Side-chain swaps in a minibinder against a phage NlpC/P60 protein

The starting design was a 70-residue minibinder that set two helices against an NlpC/P60 family protein, possibly a single domain of it, from an unclassified Caudoviricetes phage.

Target: MKAEDYINSVIGKPWAICAEGPEEFDCWGLVLDSFRKLDGIELPQVTSYTNELNSKGASGAEAIKSGSYIKCEPHDGAIMAAFFEDKFVHTGRCLCGGVVHATSGLSVRFDKYRVINATNQRVEYFKYAPNTAS

Starting binder: SLDELEAEADRLLDRLVAKPKEYMEKSPEAFEKYKAAAQALTTFLFQIKRQPDPEESARNAIREAKSVLQ

The two are predicted to dock like this:
């Protein structure tokens, strides 16, 4: 499946808490679905988080902290993480020069990197980089 | 053409996002208008074709961005 086809398949679908598709997504659930559909990868599940964020958002925050991800520049395949006052508040998948993401109260949309960076207090990008023995 | 409107939207977007803190610090209302205008200009690749009249939607996004820049 091509990245453009994936984006076209999810654009406009509604946000729902703890949803991972195919008809509804939350922010982290969309990232999980994109890795399954585009990469054939099931991202690691996390076992603990607080209820201060929605449950998928809390799982995303904890996954990024766990060290399977390396901070990077924005690129196709990366994960976008947005922070407000140092709290993880939003995430999306980097594809086609921007971010596809699901926001509470909205539907899935695509925004170019420069819009993402300009409309959030702080944005960081991560690549999934599990440790391997060679 | 829609291609020409997209090129104009891309140039306006560069102007709009050049100094985001100016809009963040004005007022919550000004920042919301700024965000809406920026998001409207970025939707051409995937979202514009879902509109009943893509060229009119593009012209409206451009008009709104110009209003924010003034």
């Amino acid at each position: 499946m091509k990245a453009e086809d994936y984006i076209n398949s999810v654009i406009g679908k509604p946000w729902a808490i703890c949803a991972e598709g195919p008809e509804e997504f939350d922010c982290w659930g969309l990232v999980l679905d994109s890795f399954r559909k585009l990469d054939g990868i099931e991202l690691p599940q996390v076992t603990s988080y607080t209820n201060e964020l929605n449950s998928k958002g809390a799982s995303g925050a904890e996954a990024i902290k766990s060290g399977s991800y390396i901070k990077c520049e924005p690129h196709d395949g990366a994960i976008m993480a947005a922070f407000f006052e140092d709290k993880f508040v939003h995430t999306g998948r980097c594809l086609c020069g921007g971010v596809v993401h699901a926001t509470s109260g909205l539907s899935v949309r695509f925004d170019k990197y420069r819009v993402i960076n300009a409309t959030n207090q702080r944005v960081e990008y991560f690549k999934y980089a599990p440790n391997t023995a060679s | 053409s829609l291609d020409e409107l997209e090129a104009e939207a891309d140039r306006l977007l560069d102007r709009l996002v050049a100094k985001p803190k100016e809009y963040m610090e004005k007022s919550p209302e000004a920042f919301e208008k700024y965000k809406a205008a920026a998001q409207a200009l970025t939707t051409f690749l995937f979202q514009i074709k879902r509109q009943p009249d893509p060229e009119e939607s593009a012209r409206n996004a451009i008009r709104e961005a110009k209003s924010v820049l003034q």

Binder helix 1 formed salt bridges with target Lys112 and Arg114 and lay along the target helix bearing Val115 and Ala118. Helix 2 ran from target Thr119, across the Arg109–Lys112 strand, to a largely nonpolar patch around Ile7 and Ile11. All structures, and all judgments of whether binding rose, fell or held, came from computation rather than measurement. Each round altered the incumbent, the best design up to that point.

Round 1. L13M/Q39R replaced binder Leu13, which rested on target Arg114 and Val115, and Gln39, which met target Arg109. In this variant, the predicted association was far weaker than in the incumbent. No reliable pose emerged. Repulsion between the new arginine and target Arg109 may have contributed, but neither swap was tested alone.

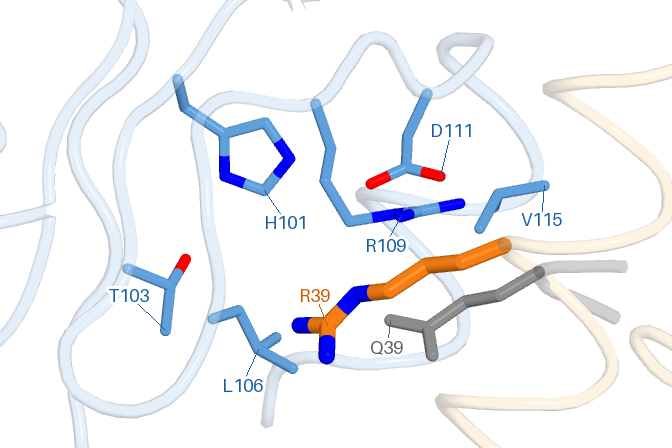
Q39R near target Arg109 and Asp111, with the old side chain gray, the new one orange and target residues blue. Only one of the repeated predictions is pictured each time, with dashes for its possible hydrogen bonds; only those that persist from model to model count as bonds in the text.

Round 2. F46Y added a hydroxyl to binder Phe46, which nestled among target Glu4, Ile7, Ile11, Cys96 and Phe110. The variant behaved in the model as roughly equivalent to the incumbent and was not kept. The pose shifted, bringing Tyr46 against target Phe110, Asp111 and Lys112. New hydrogen bonds elsewhere perhaps offset its departure from the patch.

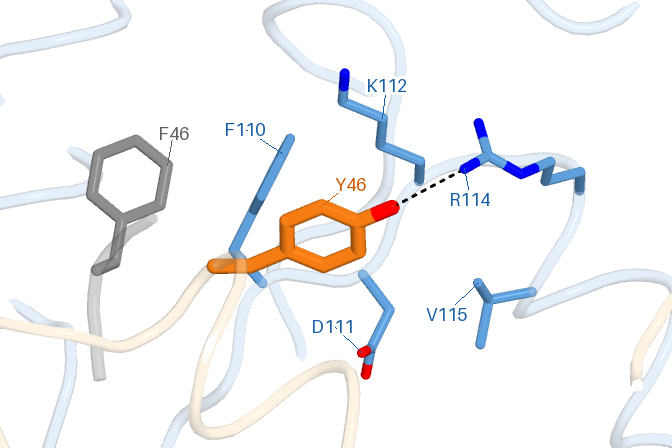
F46Y near target Phe110, Asp111 and Lys112, with the old binder overlaid on the new pose.

Round 3. L13F/D14V/Q47R altered binder Leu13, on target Arg114 and Val115; Asp14, salt-bridged to Arg114; and Gln47, which touched target Ile11 and Arg109 and hydrogen-bonded to the Phe110 backbone. On evaluation, this design was predicted to bind far more weakly. It could not be placed with confidence. Valine cannot form a salt bridge, although blame could not be apportioned.

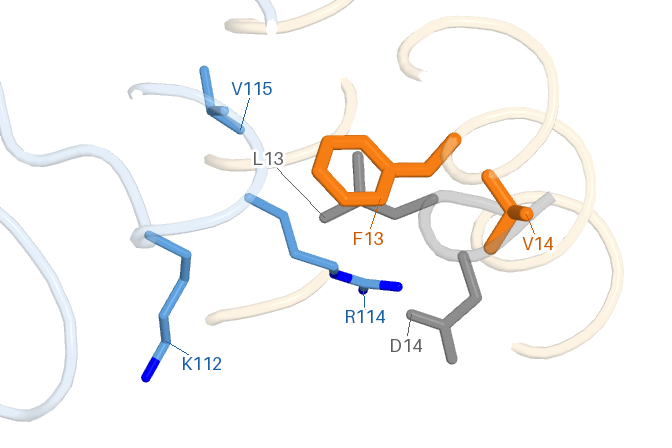
L13F and D14V beside target Lys112, Arg114 and Val115.

Round 4. Q47R alone replaced the binder glutamine lying by target Ile11, Arg109 and Phe110. So edited, the binder was expected to bind less strongly. Its placement was again uncertain; a long, positive side chain probably fitted poorly beside target Arg109.

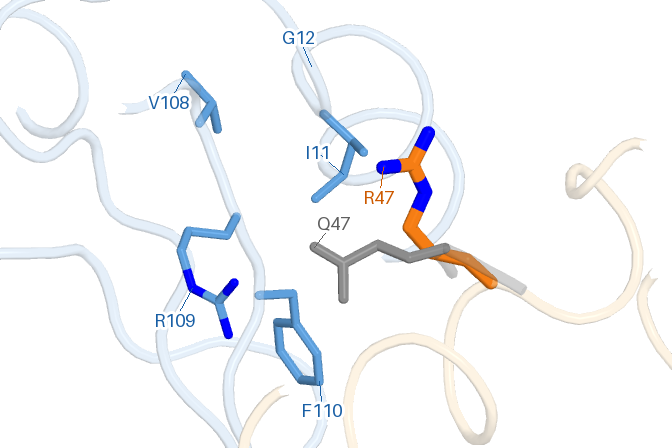
Q47R near target Ile11, Arg109 and Phe110.

Round 5. L13A/P20V shortened binder Leu13, on target Arg114 and Val115, and replaced Pro20, on target Ala118. The model expected binding to rise, and the variant became the incumbent. Ala13 only grazed Arg114, whereas Val20 reached both Ala118 and Thr119, and binder Lys21 and Met24 joined the interface. This suggested a closer fit around position 20, though the swaps were not separated.

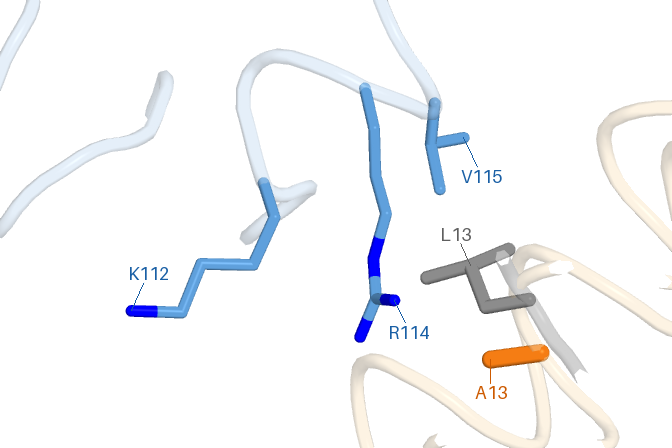
L13A beside target Lys112, Arg114 and Val115.

Round 6. A38V/Q39N changed binder Ala38, in faint contact with target Val115, and Gln39, against target Arg109. Predicted affinity was compromised. Val38 met Val115 and Asn39 hydrogen-bonded to target Asp111, but binder residues 39 and 43 both lost Arg109, which may have outweighed those gains.

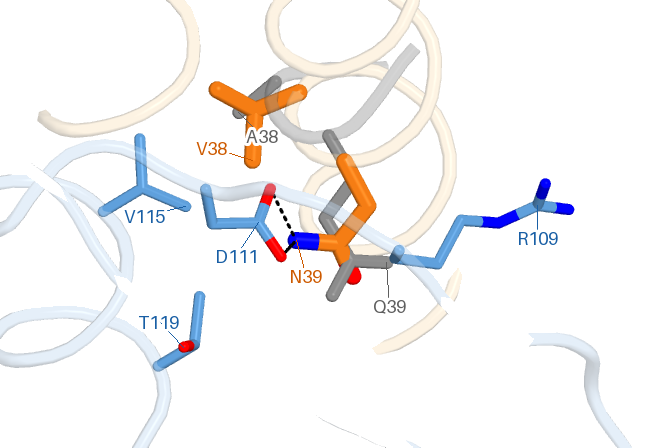
Q39N and A38V near target Arg109, Asp111 and Val115.

Round 7. Q39H exchanged only the binder glutamine against target Arg109. In this variant, the modelled interaction was weaker than in the incumbent. His39 touched target Arg109, Asp111 and Thr119 and hydrogen-bonded to Asp111, yet residues 39 and 43 again lost their hydrogen bonds to Arg109. As with asparagine, engaging Asp111 seemed a poor trade.

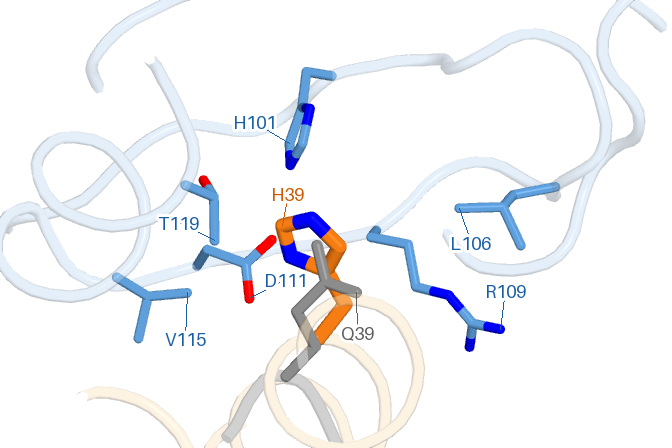
Q39H among target Arg109, Asp111 and Thr119.

Round 8. M24R replaced binder Met24, which leaned on target Thr119 and Asn120. The variant behaved computationally as an improved binder and became the incumbent. Arg24 hydrogen-bonded to the backbone of target Ala118. Carbonyls exposed at the end of a helix welcome a positive hydrogen-bond donor, which plausibly explained the gain.

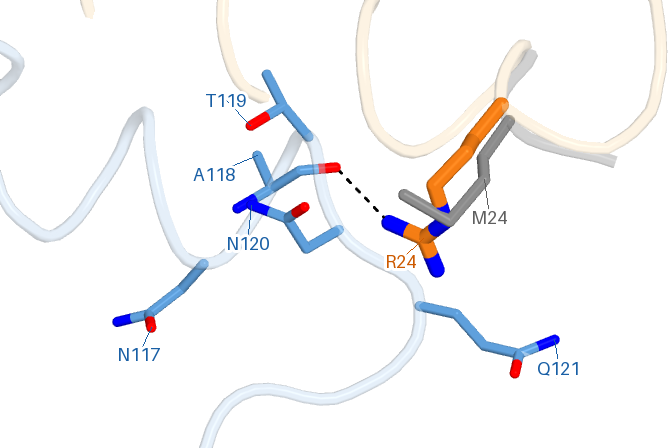
M24R beside target Ala118, Thr119 and Asn120.

Round 9. A13M/R24K/R50K changed binder Ala13, just reaching target Arg114; Arg24, bonded to the Ala118 backbone; and Arg50, which touched target Asn8 and formed a salt bridge with Asp5. Once evaluated, this design was predicted to bind more weakly. Met13 contacted target Lys112, Arg114 and Val115, and Lys24 bonded to the Ala118 and Asn120 backbones. Lys50 retained Asn8 but lacked the salt bridge, one possible cost.

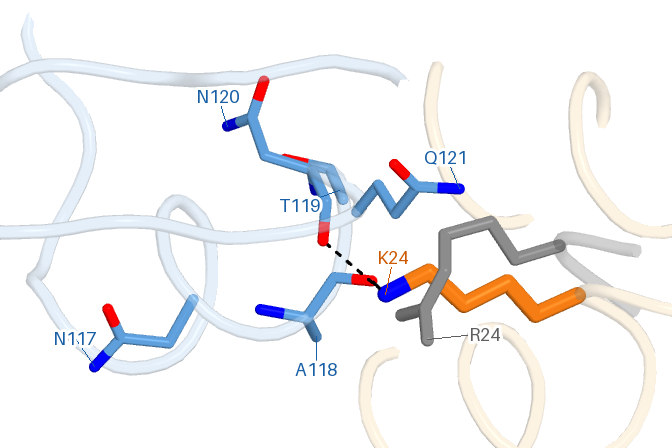
R24K near target Ala118 and Asn120.

Round 10. R24K/T42S replaced binder Arg24, bonded to target Ala118, and Thr42, against target Lys112 and Val115. With these swaps, the binder was expected to bind about as strongly, and the incumbent stayed. Lys24 bonded to the Ala118 and Asn120 backbones, and Ser42 to that of Lys112. Both apparently preserved the essential chemistry, unless opposing effects cancelled.

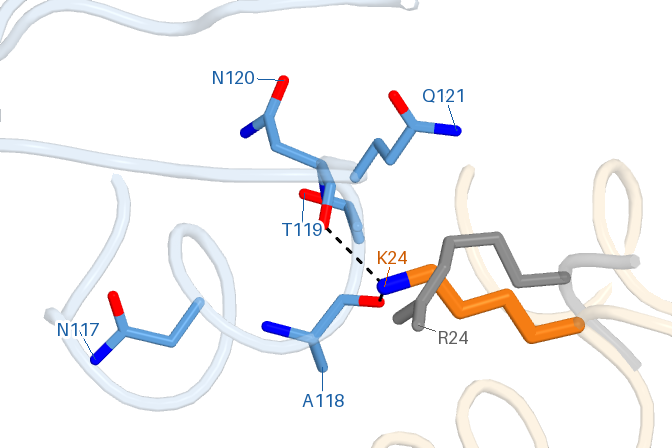
R24K beside target Ala118, Thr119 and Asn120.

Round 11. V20I/E25D/K35L altered binder Val20, on target Ala118 and Thr119; Glu25, brushing target Gln121; and Lys35, on Thr119. The model expected binding to fall. Leu35 kept Thr119, but Ile20 touched only Ala118, Asp25 made no lasting contact, and binder Val17 and Thr42 left target Val115. The helices may have seated less closely.

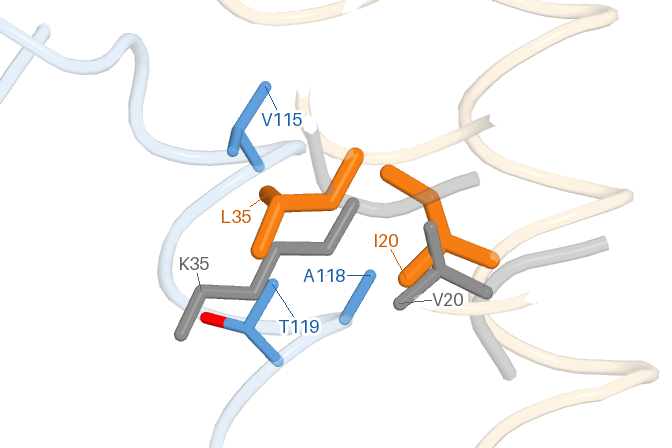
V20I and K35L near target Val115, Ala118 and Thr119.

Round 12. A13L restored leucine at binder position 13, where alanine scarcely reached target Arg114. Predicted affinity improved, giving a new incumbent. Leu13 covered target Arg114 and Val115, and binder Asp10 regained its salt bridge with Lys112. Leucine presumably filled space that alanine left empty, implying that round 5 had owed its gain to P20V.

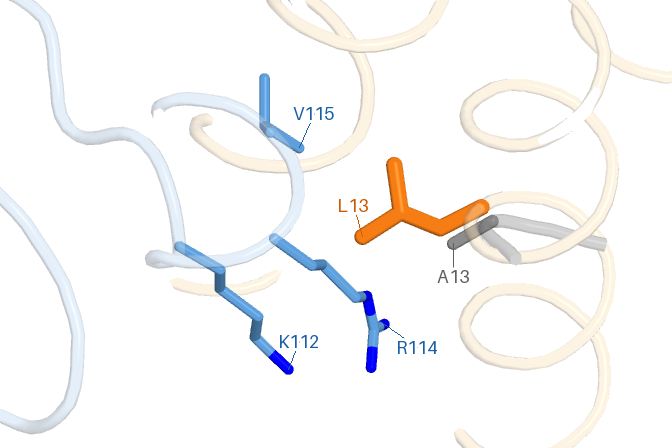
A13L against target Lys112, Arg114 and Val115.

Round 13. F46V removed the binder's aromatic ring from among target Glu4, Ile7, Asn8, Ile11, Cys96 and Phe110. In this variant, the computed interaction was weaker than in the incumbent. Val46 reached only Ile7 and Phe110, and was probably too small to cover the patch.

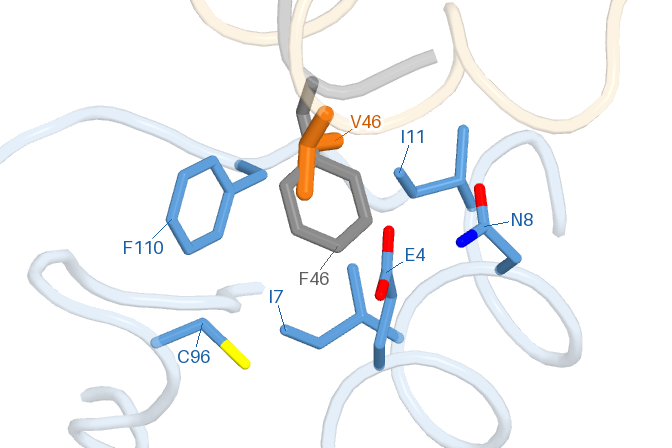
F46V near target Ile7, Ile11, Cys96 and Phe110.

Round 14. D10N/L13F/A38Y changed binder Asp10, salt-bridged to target Lys112 and Arg114; Leu13, on Arg114 and Val115; and Ala38, on Val115. The variant behaved in the model as a severely compromised binder. No trustworthy pose was found. The lost charge, crowding by two rings near Val115, or both could have been responsible.

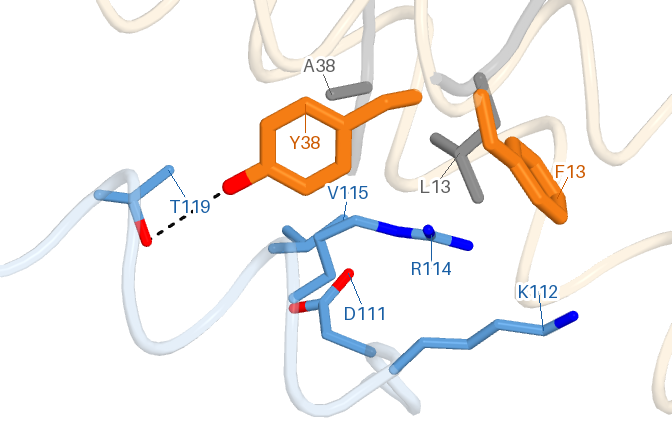
A38Y and L13F around target Lys112, Arg114 and Val115.

Round 15. D10E/T42S/K49R replaced binder Asp10, paired with target Lys112 and Arg114; Thr42, which touched target Asp111 and Val115 and bonded to the Lys112 backbone; and Lys49, which had no consistent partner. On evaluation, this design was predicted to bind more strongly, and it became the incumbent. Glu10 kept both salt bridges and added a backbone hydrogen bond to Arg114, Ser42 bonded to the Phe110 and Lys112 backbones, and Arg49 remained unengaged. Binder Leu13 and Leu45 also reached Lys112. A snugger fit there was plausible, but no single swap could be credited.

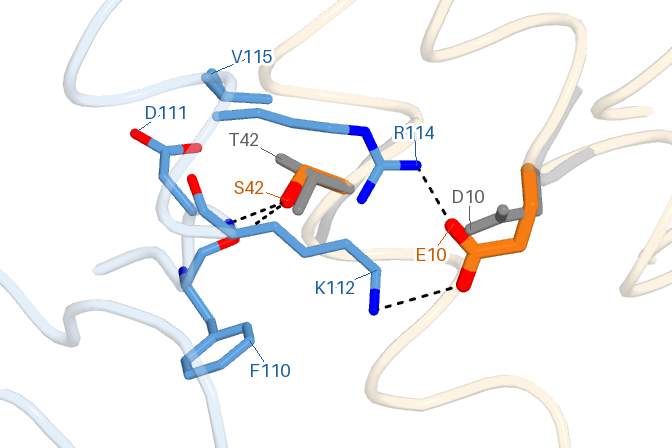
T42S and D10E near target Phe110, Lys112 and Arg114.

Round 16. E10D/A38L/F46H altered binder Glu10, paired with target Lys112 and Arg114; Ala38, on target Val115; and Phe46, in the Ile7–Ile11 patch. So edited, the binder was expected to bind far less strongly. Asp10 kept the salt bridges and Leu38 touched Val115, but His46 met only target Ile7 and Phe110, and helix 1 lost packing. A polar ring in the patch and extra bulk at position 38 were both possible causes.

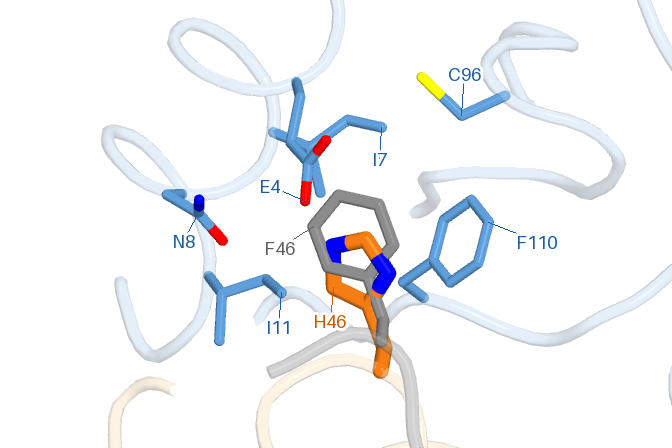
F46H near target Ile7, Ile11, Cys96 and Phe110.

Round 17. V17W/Q47N replaced binder Val17, against target Arg114 and Val115, and Gln47, which hydrogen-bonded to target Asn8 and touched Ile11. The model expected binding to fall sharply. The pose was unresolved; tryptophan may have been too bulky, or asparagine too short.

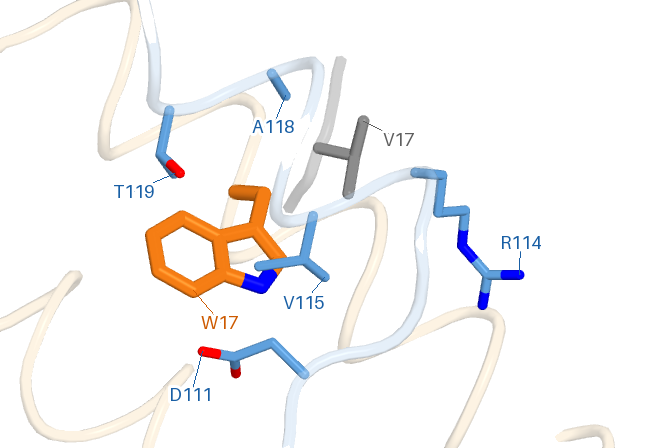
V17W near target Arg114, Val115 and Ala118.

The best design overall came from round 15 and carried D10E/P20V/M24R/T42S/K49R relative to the start. It was predicted to bind far better than the starting design, with a confidently modelled interface.

Final binder: SLDELEAEAERLLDRLVAKVKEYREKSPEAFEKYKAAAQALSTFLFQIRRQPDPEESARNAIREAKSVLQ

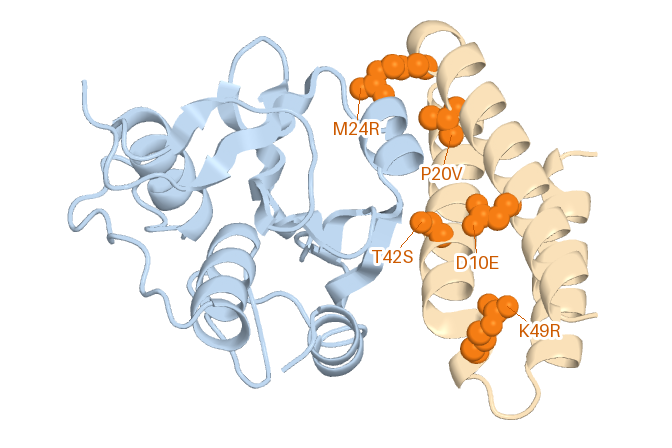
The final complex, with the target pale blue, the binder pale orange and side chains differing from the start as orange spheres.

On helix 1, the predictions favored acidic residues at binder positions 10 and 14, facing the target's Lys112–Arg114 pair, and moderately sized aliphatic residues (Leu13, Val17, Val20) along target Arg114 to Thr119. Position 24 suited a positive donor for the target Ala118 backbone, with arginine retained and lysine apparently tolerated. On helix 2, they favored a small hydroxyl residue at 42 for the target strand's backbone, phenylalanine at 46 for the nonpolar patch, and glutamine at 39 and 47. Tyrosine at 46 gave similar predicted binding in a shifted pose.

The predictions argued against alanine at binder position 13, histidine at 39, valine at 46 and arginine at 47, each compared in isolation. Aromatic residues at 13 or 17, anything larger than alanine at 38, and loss of charge at 10 or 14 appeared only in unfavorable combinations, so the case for avoiding them was less certain.